# Fitting a minibinder to a plasmid stabilization protein

A surface rich in arginine poses an awkward chemical problem. Its long, charged side chains are flexible and well hydrated, so a binder has to make up for the water it displaces. At this site they lie among polar loops and the hydrophobic side chains of a helix. The target is a plasmid stabilization system protein from Gemmata, and the binder is a 94-residue minibinder.

Target sequence: MAEIEFHPRAIEEARHARRRYALVSQRLTARFMNELDAGVAAIGASPTQFSPHQHGTRYYRLPNFPYLLVYFESAPNTVLLLAVMHTNRRPGYWRRRLP

Starting binder sequence: MNVEFDPRALLEAQQRRRALAQAADTEDSANAAPGVEVSNTADEGDEAEIIVSGELGPNERTIILLRLADGSVAVVLLTLEDGEPSSELLEVEQ

The two are predicted to dock like this:
């Protein structure tokens, strides 16, 4: 299991998404958080299994929500999650978050 | 509540909103918490990385939120099966 670290902006994006769904219902919010948590766990279990992407990053798409988890291996057995990216955002807006 | 969801119309609306959202998106908004929701819908797709498809692929699905005339919100799952759209109402929240 790789260690997962979150960029502060990715945390903010996850919190914002959670707040958006909370305005609708608790059931929808829980479903979103469960899929987010499962995605983080899947990344930690096998960081290289998901699609390679620009600038050495990879992404994992939530099954039922319009969000991508954008990440890269920042060190051996360590992953930095750069963004909880809504799929309507411009590609690569998170590039400034790379070290 | 009498809500009809034409899945082809939903797919086209999602695609238009994604194009508009990307045109309005800036690098500064990307670094801030996205605070202001576009009033047309609460959720939208995105063309993910140019090299890797971030749009709704031919076998992908997404939740769409629709504000109905009575002010309630419908949670609709838009699904593509080999590019053919279908929709399912998951819940309506007053």
């Amino acid at each position: 299991m790789a260690e997962i670290e979150f960029h502060p902006r990715a945390i903010e994006e996850a919190r914002h998404a959670r707040r958006r769904y909370a305005l609708v219902s608790q059931r929808l919010t829980a479903r979103f958080m469960n899929e987010l948590d499962a995605g983080v766990a899947a990344i930690g279990a096998s960081p290289t299994q998901f699609s390679p992407h620009q600038h050495g990053t990879r992404y994992y798409r939530l099954p039922n929500f319009p969000y991508l988890l954008v990440y890269f291996e920042s060190a051996p057995n360590t992953v930095l999650l750069l963004a909880v990216m809504h799929t309507n955002r411009r590609p690569g807006y998170w590039r400034r978050r790379l070290p | 509540m009498n809500v009809e969801f034409d899945p082809r119309a939903l797919l086209e609306a999602q695609q238009r909103r994604r194009a508009l959202a990307q045109a309005a998106d800036t690098e500064d908004s990307a670094n801030a918490a996205p605070g202001v929701e576009v009033s047309n819908t609460a959720d939208e797709g995105d063309e993910a990385e140019i090299i890797v498809s971030g749009e709704l692929g031919p076998n992908e699905r997404t939740i769409i939120l629709l504000r109905l005339a009575d002010g309630s919100v419908a949670v609709v799952l838009l699904t593509l099966e080999d590019g053919e759209p279908s929709s399912e109402l998951l819940e309506v929240e007053q």

All structures and all changes in binding described here come from computation, and none has been checked by experiment. Each variant makes one or more substitutions in the working design, meaning the best binder so far, and is compared with it.

## The binder's loops and second strand

What happens when binder Glu60 changes to Pro? Predicted binding stays about the same, and the starting binder remains the working design. This loop glutamate lies against target Arg61 and forms a salt bridge with it, whereas proline has no lasting partner. The pose shifts, and binder Asn59 comes to rest against that arginine, which may offset the loss.

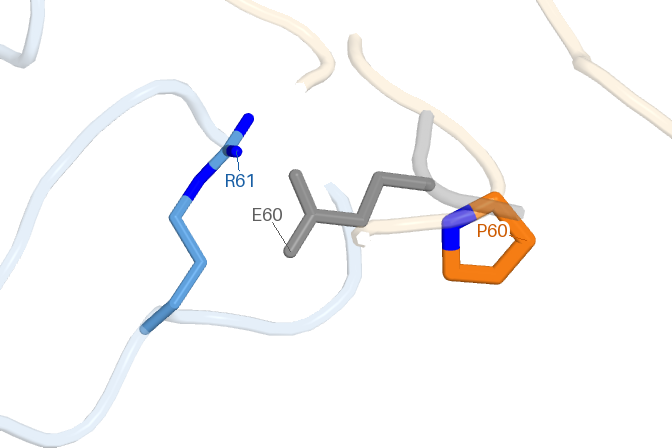
Binder Glu60 to Pro beside target Arg61, with the old side chain in gray, the new one in orange and the target residue in blue. Throughout, dashed lines are the polar contacts of just the one model drawn; the text counts only contacts that most of the models share.

How does Glu44 to Ile fare in another binder loop? Computed binding is essentially unchanged, so the substitution is not kept. The pose moves, but neither the charged side chain nor the hydrophobic one makes steady contact with the target.

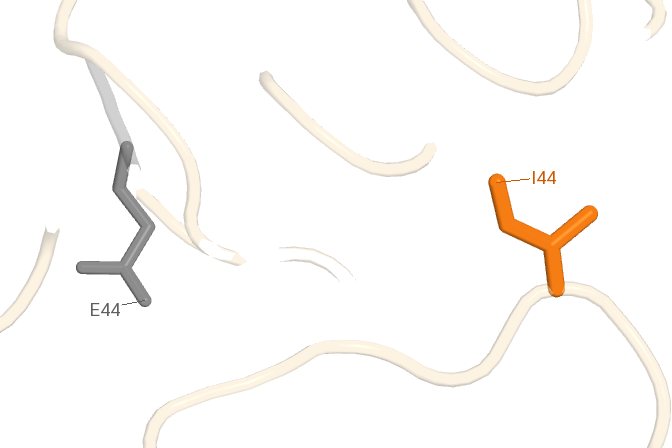
Binder Glu44 to Ile, with the old binder laid onto the new pose and no target residue near enough to draw.

What does Ala48 to Val do in the binder's second strand? The calculation has no real preference, and alanine stays. Neither residue engages the target. In the shifted pose, binder Gln22 settles against target Arg89 while binder Ala21 leaves target Asn88, apparently an even exchange.

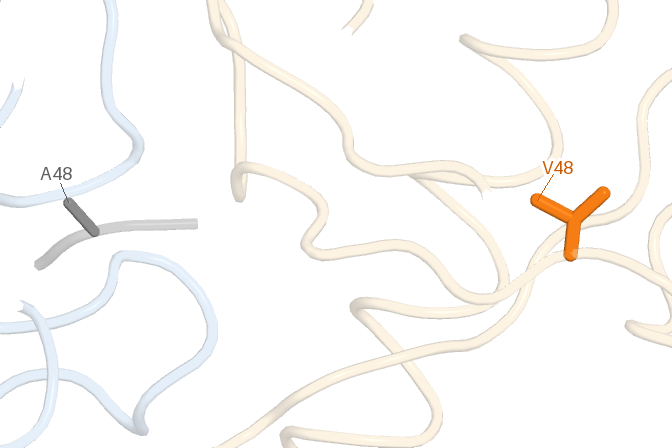
Binder Ala48 to Val, with the old binder overlaid on the new pose and no target residue within drawing range.

What about Val52 to Asp, farther along that strand? Predicted binding is stronger, and this variant becomes the working design. Valine has no steady contact, but aspartate forms a salt bridge with target Arg20 and a hydrogen bond with target His86. A carboxylate suits both partners, which probably explains the gain, although the pose also shifts.

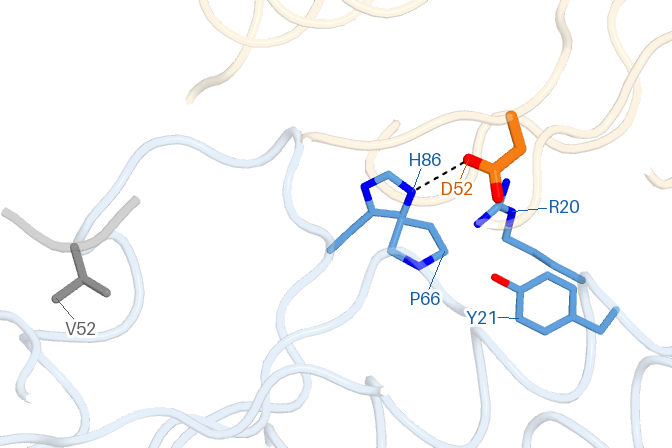
Binder Val52 to Asp with target Arg20, Tyr21, Pro66 and His86, the old binder laid onto the new pose.

## Facing the target's helix

How does the binder's fourth strand respond to Val75 to Met? Computed binding goes down, so valine is retained. Valine rests against target Leu28, and methionine keeps that contact while extending to target Arg31. Elsewhere, binder Gln22 no longer lies against target Arg89. The longer, more flexible side chain may cost more to hold in place than its extra reach returns.

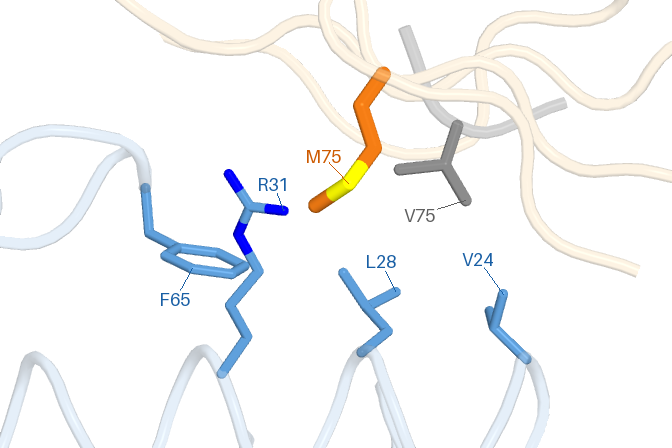
Binder Val75 to Met among target Val24, Leu28, Arg31 and Phe65.

## Around the target's His86 to Arg90 segment

What follows from Asp28 to Glu, which lengthens a binder loop side chain by one methylene? Predicted binding is much stronger, and the substitution joins the working design. Neither acid holds a steady contact with the target. Nearby, however, binder Ala30 now nestles against target His86, Asn88 and Arg89, while binder Gln22 and Asp25 lose their packing against that arginine. The effect may be indirect, through the seating of the loop, since direct contacts cannot explain it.

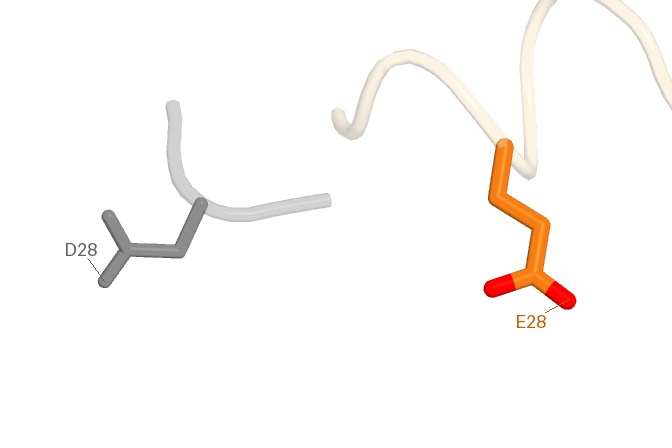
Binder Asp28 to Glu, with the old binder superposed on the new pose and no target residue close enough to show.

What is the effect of Asp25 to Tyr in the same loop? The variant is strongly disfavored by the calculation and is dropped. Aspartate forms a salt bridge with target Arg89, lies against target Arg90 and hydrogen bonds to its backbone. Tyrosine only grazes Arg90, and binder Gln22 loses its hydrogen bonds to both arginines. A bulky neutral ring seems a poor replacement for a compact acid that pairs with both charge and backbone.

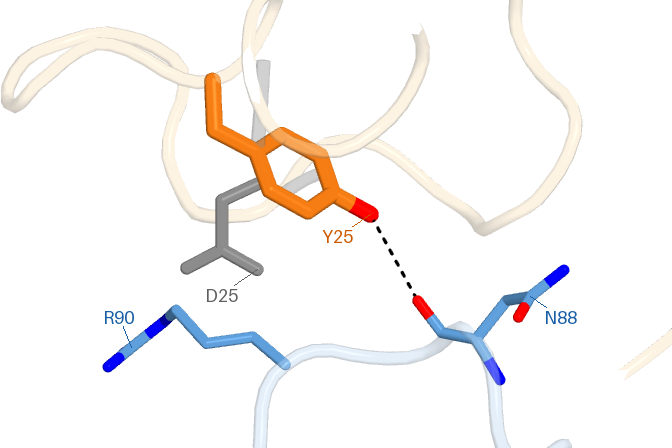
Binder Asp25 to Tyr near target Asn88 and Arg90, with the old binder laid onto the new pose.

What happens when Glu55 to Gln removes a charge from another binder loop? This variant is predicted to bind more weakly, so glutamate stays. The glutamate's backbone hydrogen bonds to target Arg61 and Thr87, and with glutamine only the Thr87 bond survives. The pose shifts, and the backbone of binder Ser53 also lets go of target His86. These losses suggest a change in how the loop sits, without establishing a need for charge.

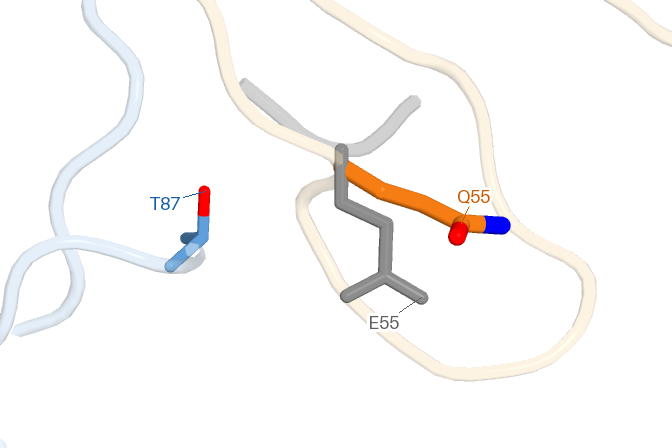
Binder Glu55 to Gln next to target Thr87.

How do the loop substitutions Ala30 to Phe and Ser53 to Gly behave together? Computed binding goes up, and both are carried forward. Phenylalanine keeps alanine's contacts with target His86 and Arg89, and glycine keeps serine's backbone hydrogen bond to His86, while both positions give up target Asn88. Binder Asp25 also closes against target Arg89, and binder Glu55 against target Thr87. An aromatic ring offers histidine and arginine a broad face, and glycine allows unusual backbone angles. Either could help, but this variant cannot separate them.

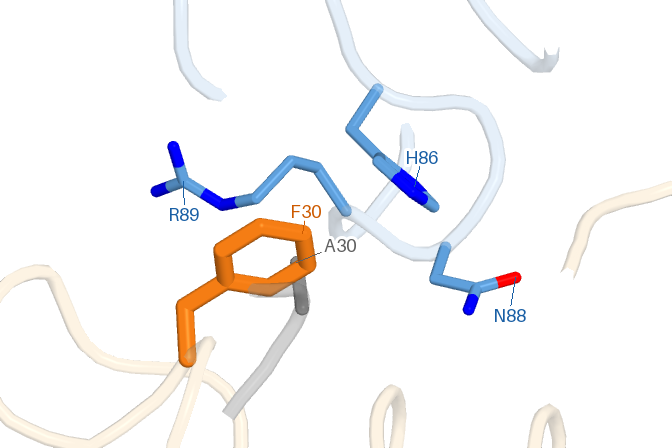
Binder Ala30 to Phe with target His86, Asn88 and Arg89.

What comes of pairing Asp25 to Glu with Val75 to Arg? Predicted binding is far weaker, and neither is kept. Glutamate preserves the salt bridge to target Arg89 and the hydrogen bond to the backbone of target Arg90. The new arginine, however, gives up valine's contact with target Leu28 and puts a positive charge near target Arg31. Repulsion is a plausible cause, though the pose shifts and the longer acid may share the blame.

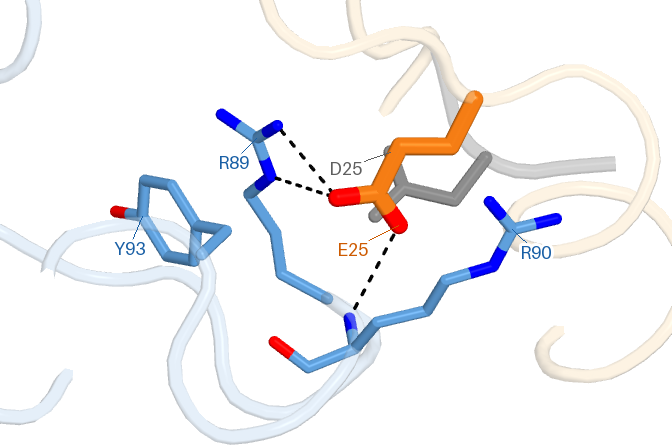
Binder Asp25 to Glu with target Arg89, Arg90 and Tyr93.

What does Arg18 to Met do in the binder's first helix? The calculation disfavors it, and arginine remains. Arginine lies along target Asn88 and hydrogen bonds both to it and to the backbone of target Thr87. Methionine still touches Asn88 but has no side-chain donor, so the missing hydrogen bonds are the likely cost.

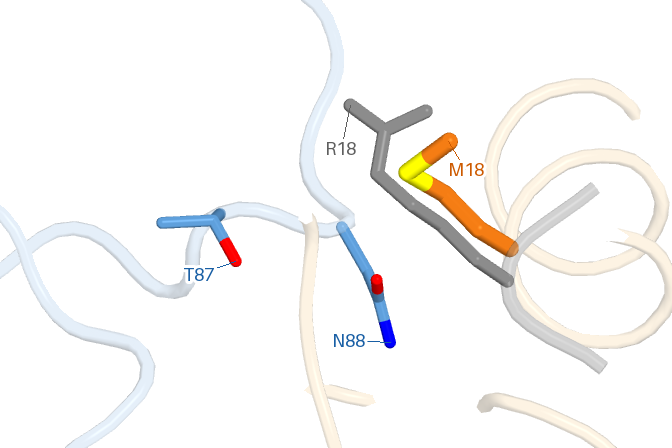
Binder Arg18 to Met beside target Thr87 and Asn88.

And Gln22 to Val with Ala23 to Met, in the same helix? Computed binding holds roughly level, leaving the working design as it is. Glutamine's hydrogen bond to the backbone of target Arg89 disappears, as do the bonds from the backbone of both binder positions to target Arg90. Methionine finds no steady partner, but valine sits against target Asn88 and Arg90, perhaps making up the difference.

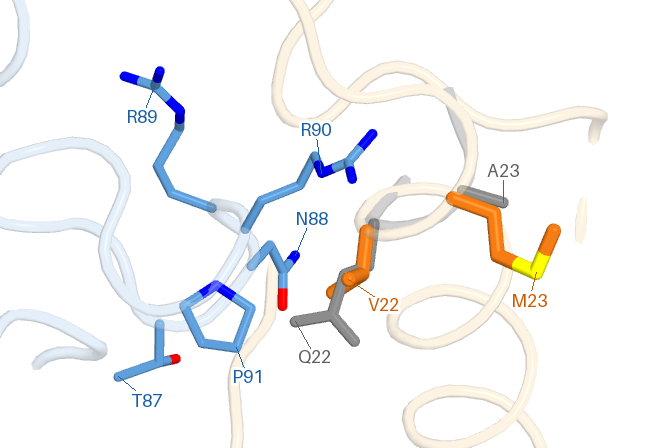
Binder Gln22 to Val and Ala23 to Met alongside target Thr87, Asn88, Arg89, Arg90 and Pro91.

What if Glu27 to Asp shortens an acid in the following loop? There is little change in predicted binding, and the substitution is not adopted. Glutamate forms a salt bridge with target Arg9, while aspartate makes no lasting contact. That bridge seems to contribute little, as is common for ion pairs that compete with water.

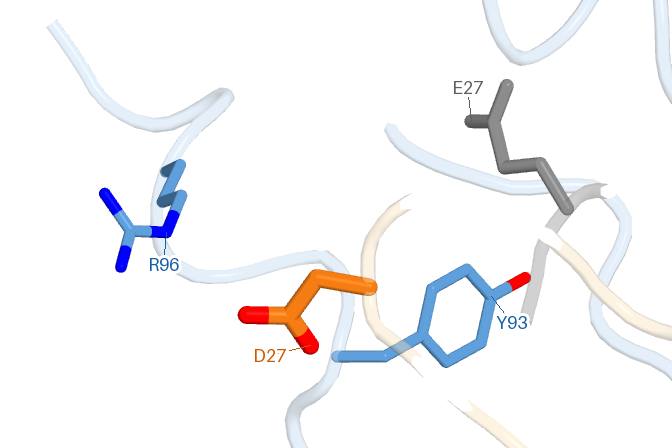
Binder Glu27 to Asp with target Tyr93 and Arg96, the old binder overlaid on the new pose.

## Between target Arg61 and His86

How does Gly53 to Ile fare alongside Glu60 to Asp? Computed binding falls sharply, and both loop substitutions are discarded. The backbone hydrogen bond at binder position 53 moves from target His86 to Asn88, and the shorter acid loses the salt bridge with target Arg61. Binder Arg18 also loses its hold on target Thr87 and Asn88. Because proline at position 60 is tolerated in the starting binder, suspicion falls on the branched isoleucine, but it is not tested alone.

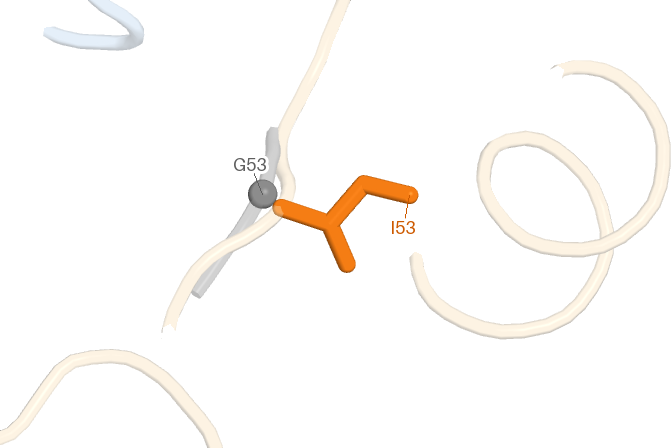
Binder Gly53 to Ile, with no target residue near enough to draw.

What results from Phe30 to Thr combined with Arg61 to Pro in the binder's third strand? The pair is predicted to bind much more weakly and is set aside. Threonine keeps the contact with target Arg89 but not with His86. Binder Arg61 hydrogen bonds to target Asn64 and, through its backbone, to target Arg61, whereas proline merely brushes those residues and target Pro63. Proline's lack of an amide hydrogen and the loss of the aromatic ring could both contribute.

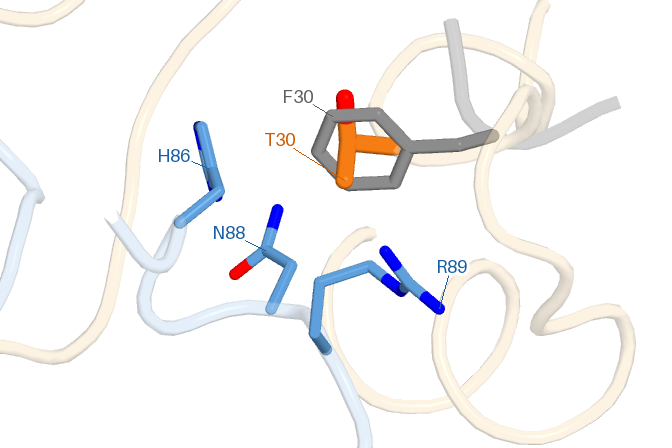
Binder Phe30 to Thr with target His86, Asn88 and Arg89.

What happens when Glu55 to Arg reverses a loop charge? The calculation rates the two about equally, so glutamate is retained. Both residues lie against target Thr87 and make backbone hydrogen bonds to it and to target Arg61. Taken with the glutamine variant, this suggests that backbone placement matters more here than the sign of the charge.

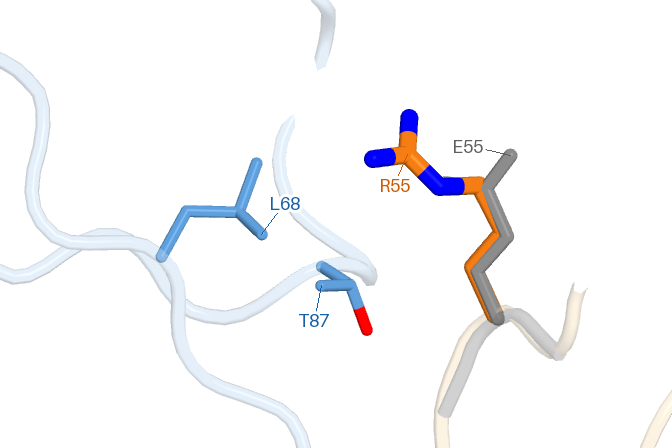
Binder Glu55 to Arg near target Leu68 and Thr87.

## The target's loop and helix together

How does the binder respond to Asp25 to Arg plus Glu93 to Ile in its fifth strand? Predicted binding is weaker, and neither is carried forward. Isoleucine touches target Val24 and Ser25 as glutamate does, although binder Val73 loses contact with Val24. Arginine forfeits the salt bridge to target Arg89 and only skims target Arg90. This resembles the tyrosine variant and points toward the loss of aspartate, without ruling out an effect of isoleucine.

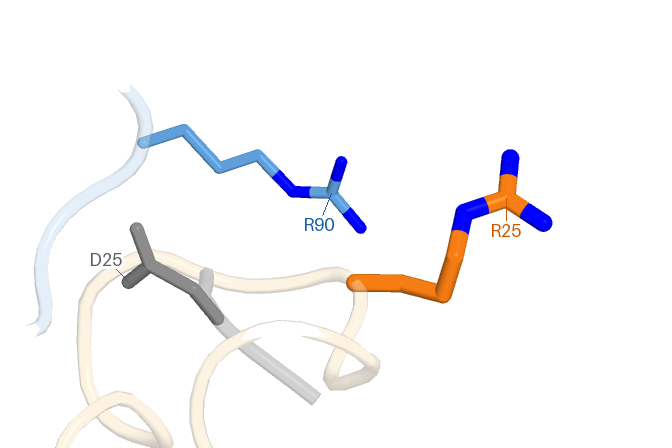
Binder Asp25 to Arg beside target Arg90, with the old binder laid onto the new pose.

What do Ala21 to Ile in the first helix and Leu90 to Ser in the fifth strand do together? Computed binding scarcely moves, and the working design stands. Isoleucine meets target Asn88 just as alanine does, and serine hydrogen bonds to target Arg31, which leucine hardly reaches. Binder Gln14 and Gln22 gain hydrogen bonds to target Asn88 while binder Arg18 loses its own, so gains and losses may cancel.

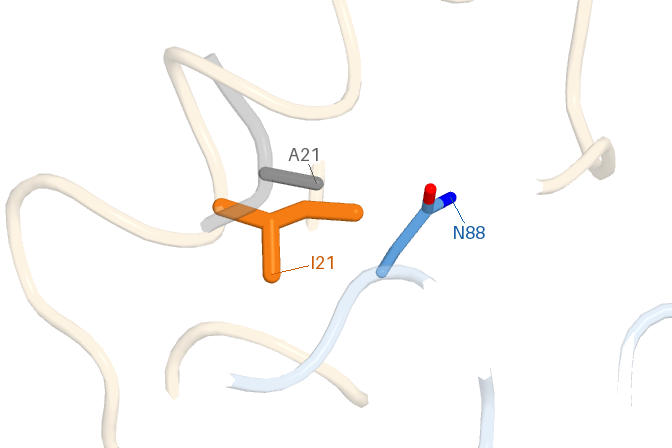
Binder Ala21 to Ile next to target Asn88.

## The whole interface

The best design overall carries Val52 to Asp, Asp28 to Glu, Ala30 to Phe and Ser53 to Gly. It is predicted to bind far more tightly than the starting binder, and its interface is modelled with confidence.

Final binder sequence: MNVEFDPRALLEAQQRRRALAQAADTEESFNAAPGVEVSNTADEGDEAEIIDGGELGPNERTIILLRLADGSVAVVLLTLEDGEPSSELLEVEQ

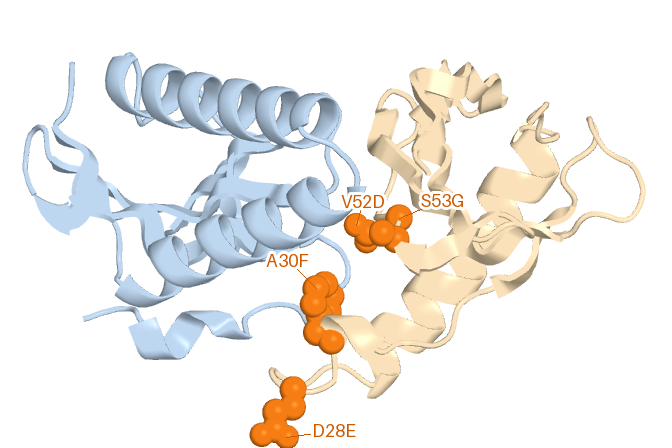
The whole final complex, with the target in pale blue, the binder in pale orange and the side chains that differ from the start as orange spheres.

The predictions favor a binder that matches the target's His86 to Arg90 segment in both charge and hydrogen bonding. Aspartate suits binder position 25, facing target Arg89 and Arg90, and position 52, linking target Arg20 and His86. Position 18 does better with hydrogen-bonding arginine than with methionine. Binder Phe30 and Gly53 are favored as a pair, and Glu28 is favored over aspartate despite having no steady contact.

Across the rest of the site, the favored design sets binder Val73 and Val75 against target Val24 and Leu28, and the compact valine at position 75 is preferred to methionine. Binder Arg61 and the backbone of Ile63 hydrogen bond to target Asn64, while binder Glu91 pairs with target Ser25 and Arg27.

The calculations argue against tyrosine at binder position 25 and glutamine at 55. With less certainty, because these come in paired substitutions, they also argue against arginine at 25 or 75, a branched side chain at 53 and proline at 61. Acids are not equally valuable everywhere: the salt bridges from binder positions 27 and 60 can be lost with little predicted cost, and position 55 tolerates a reversal of charge.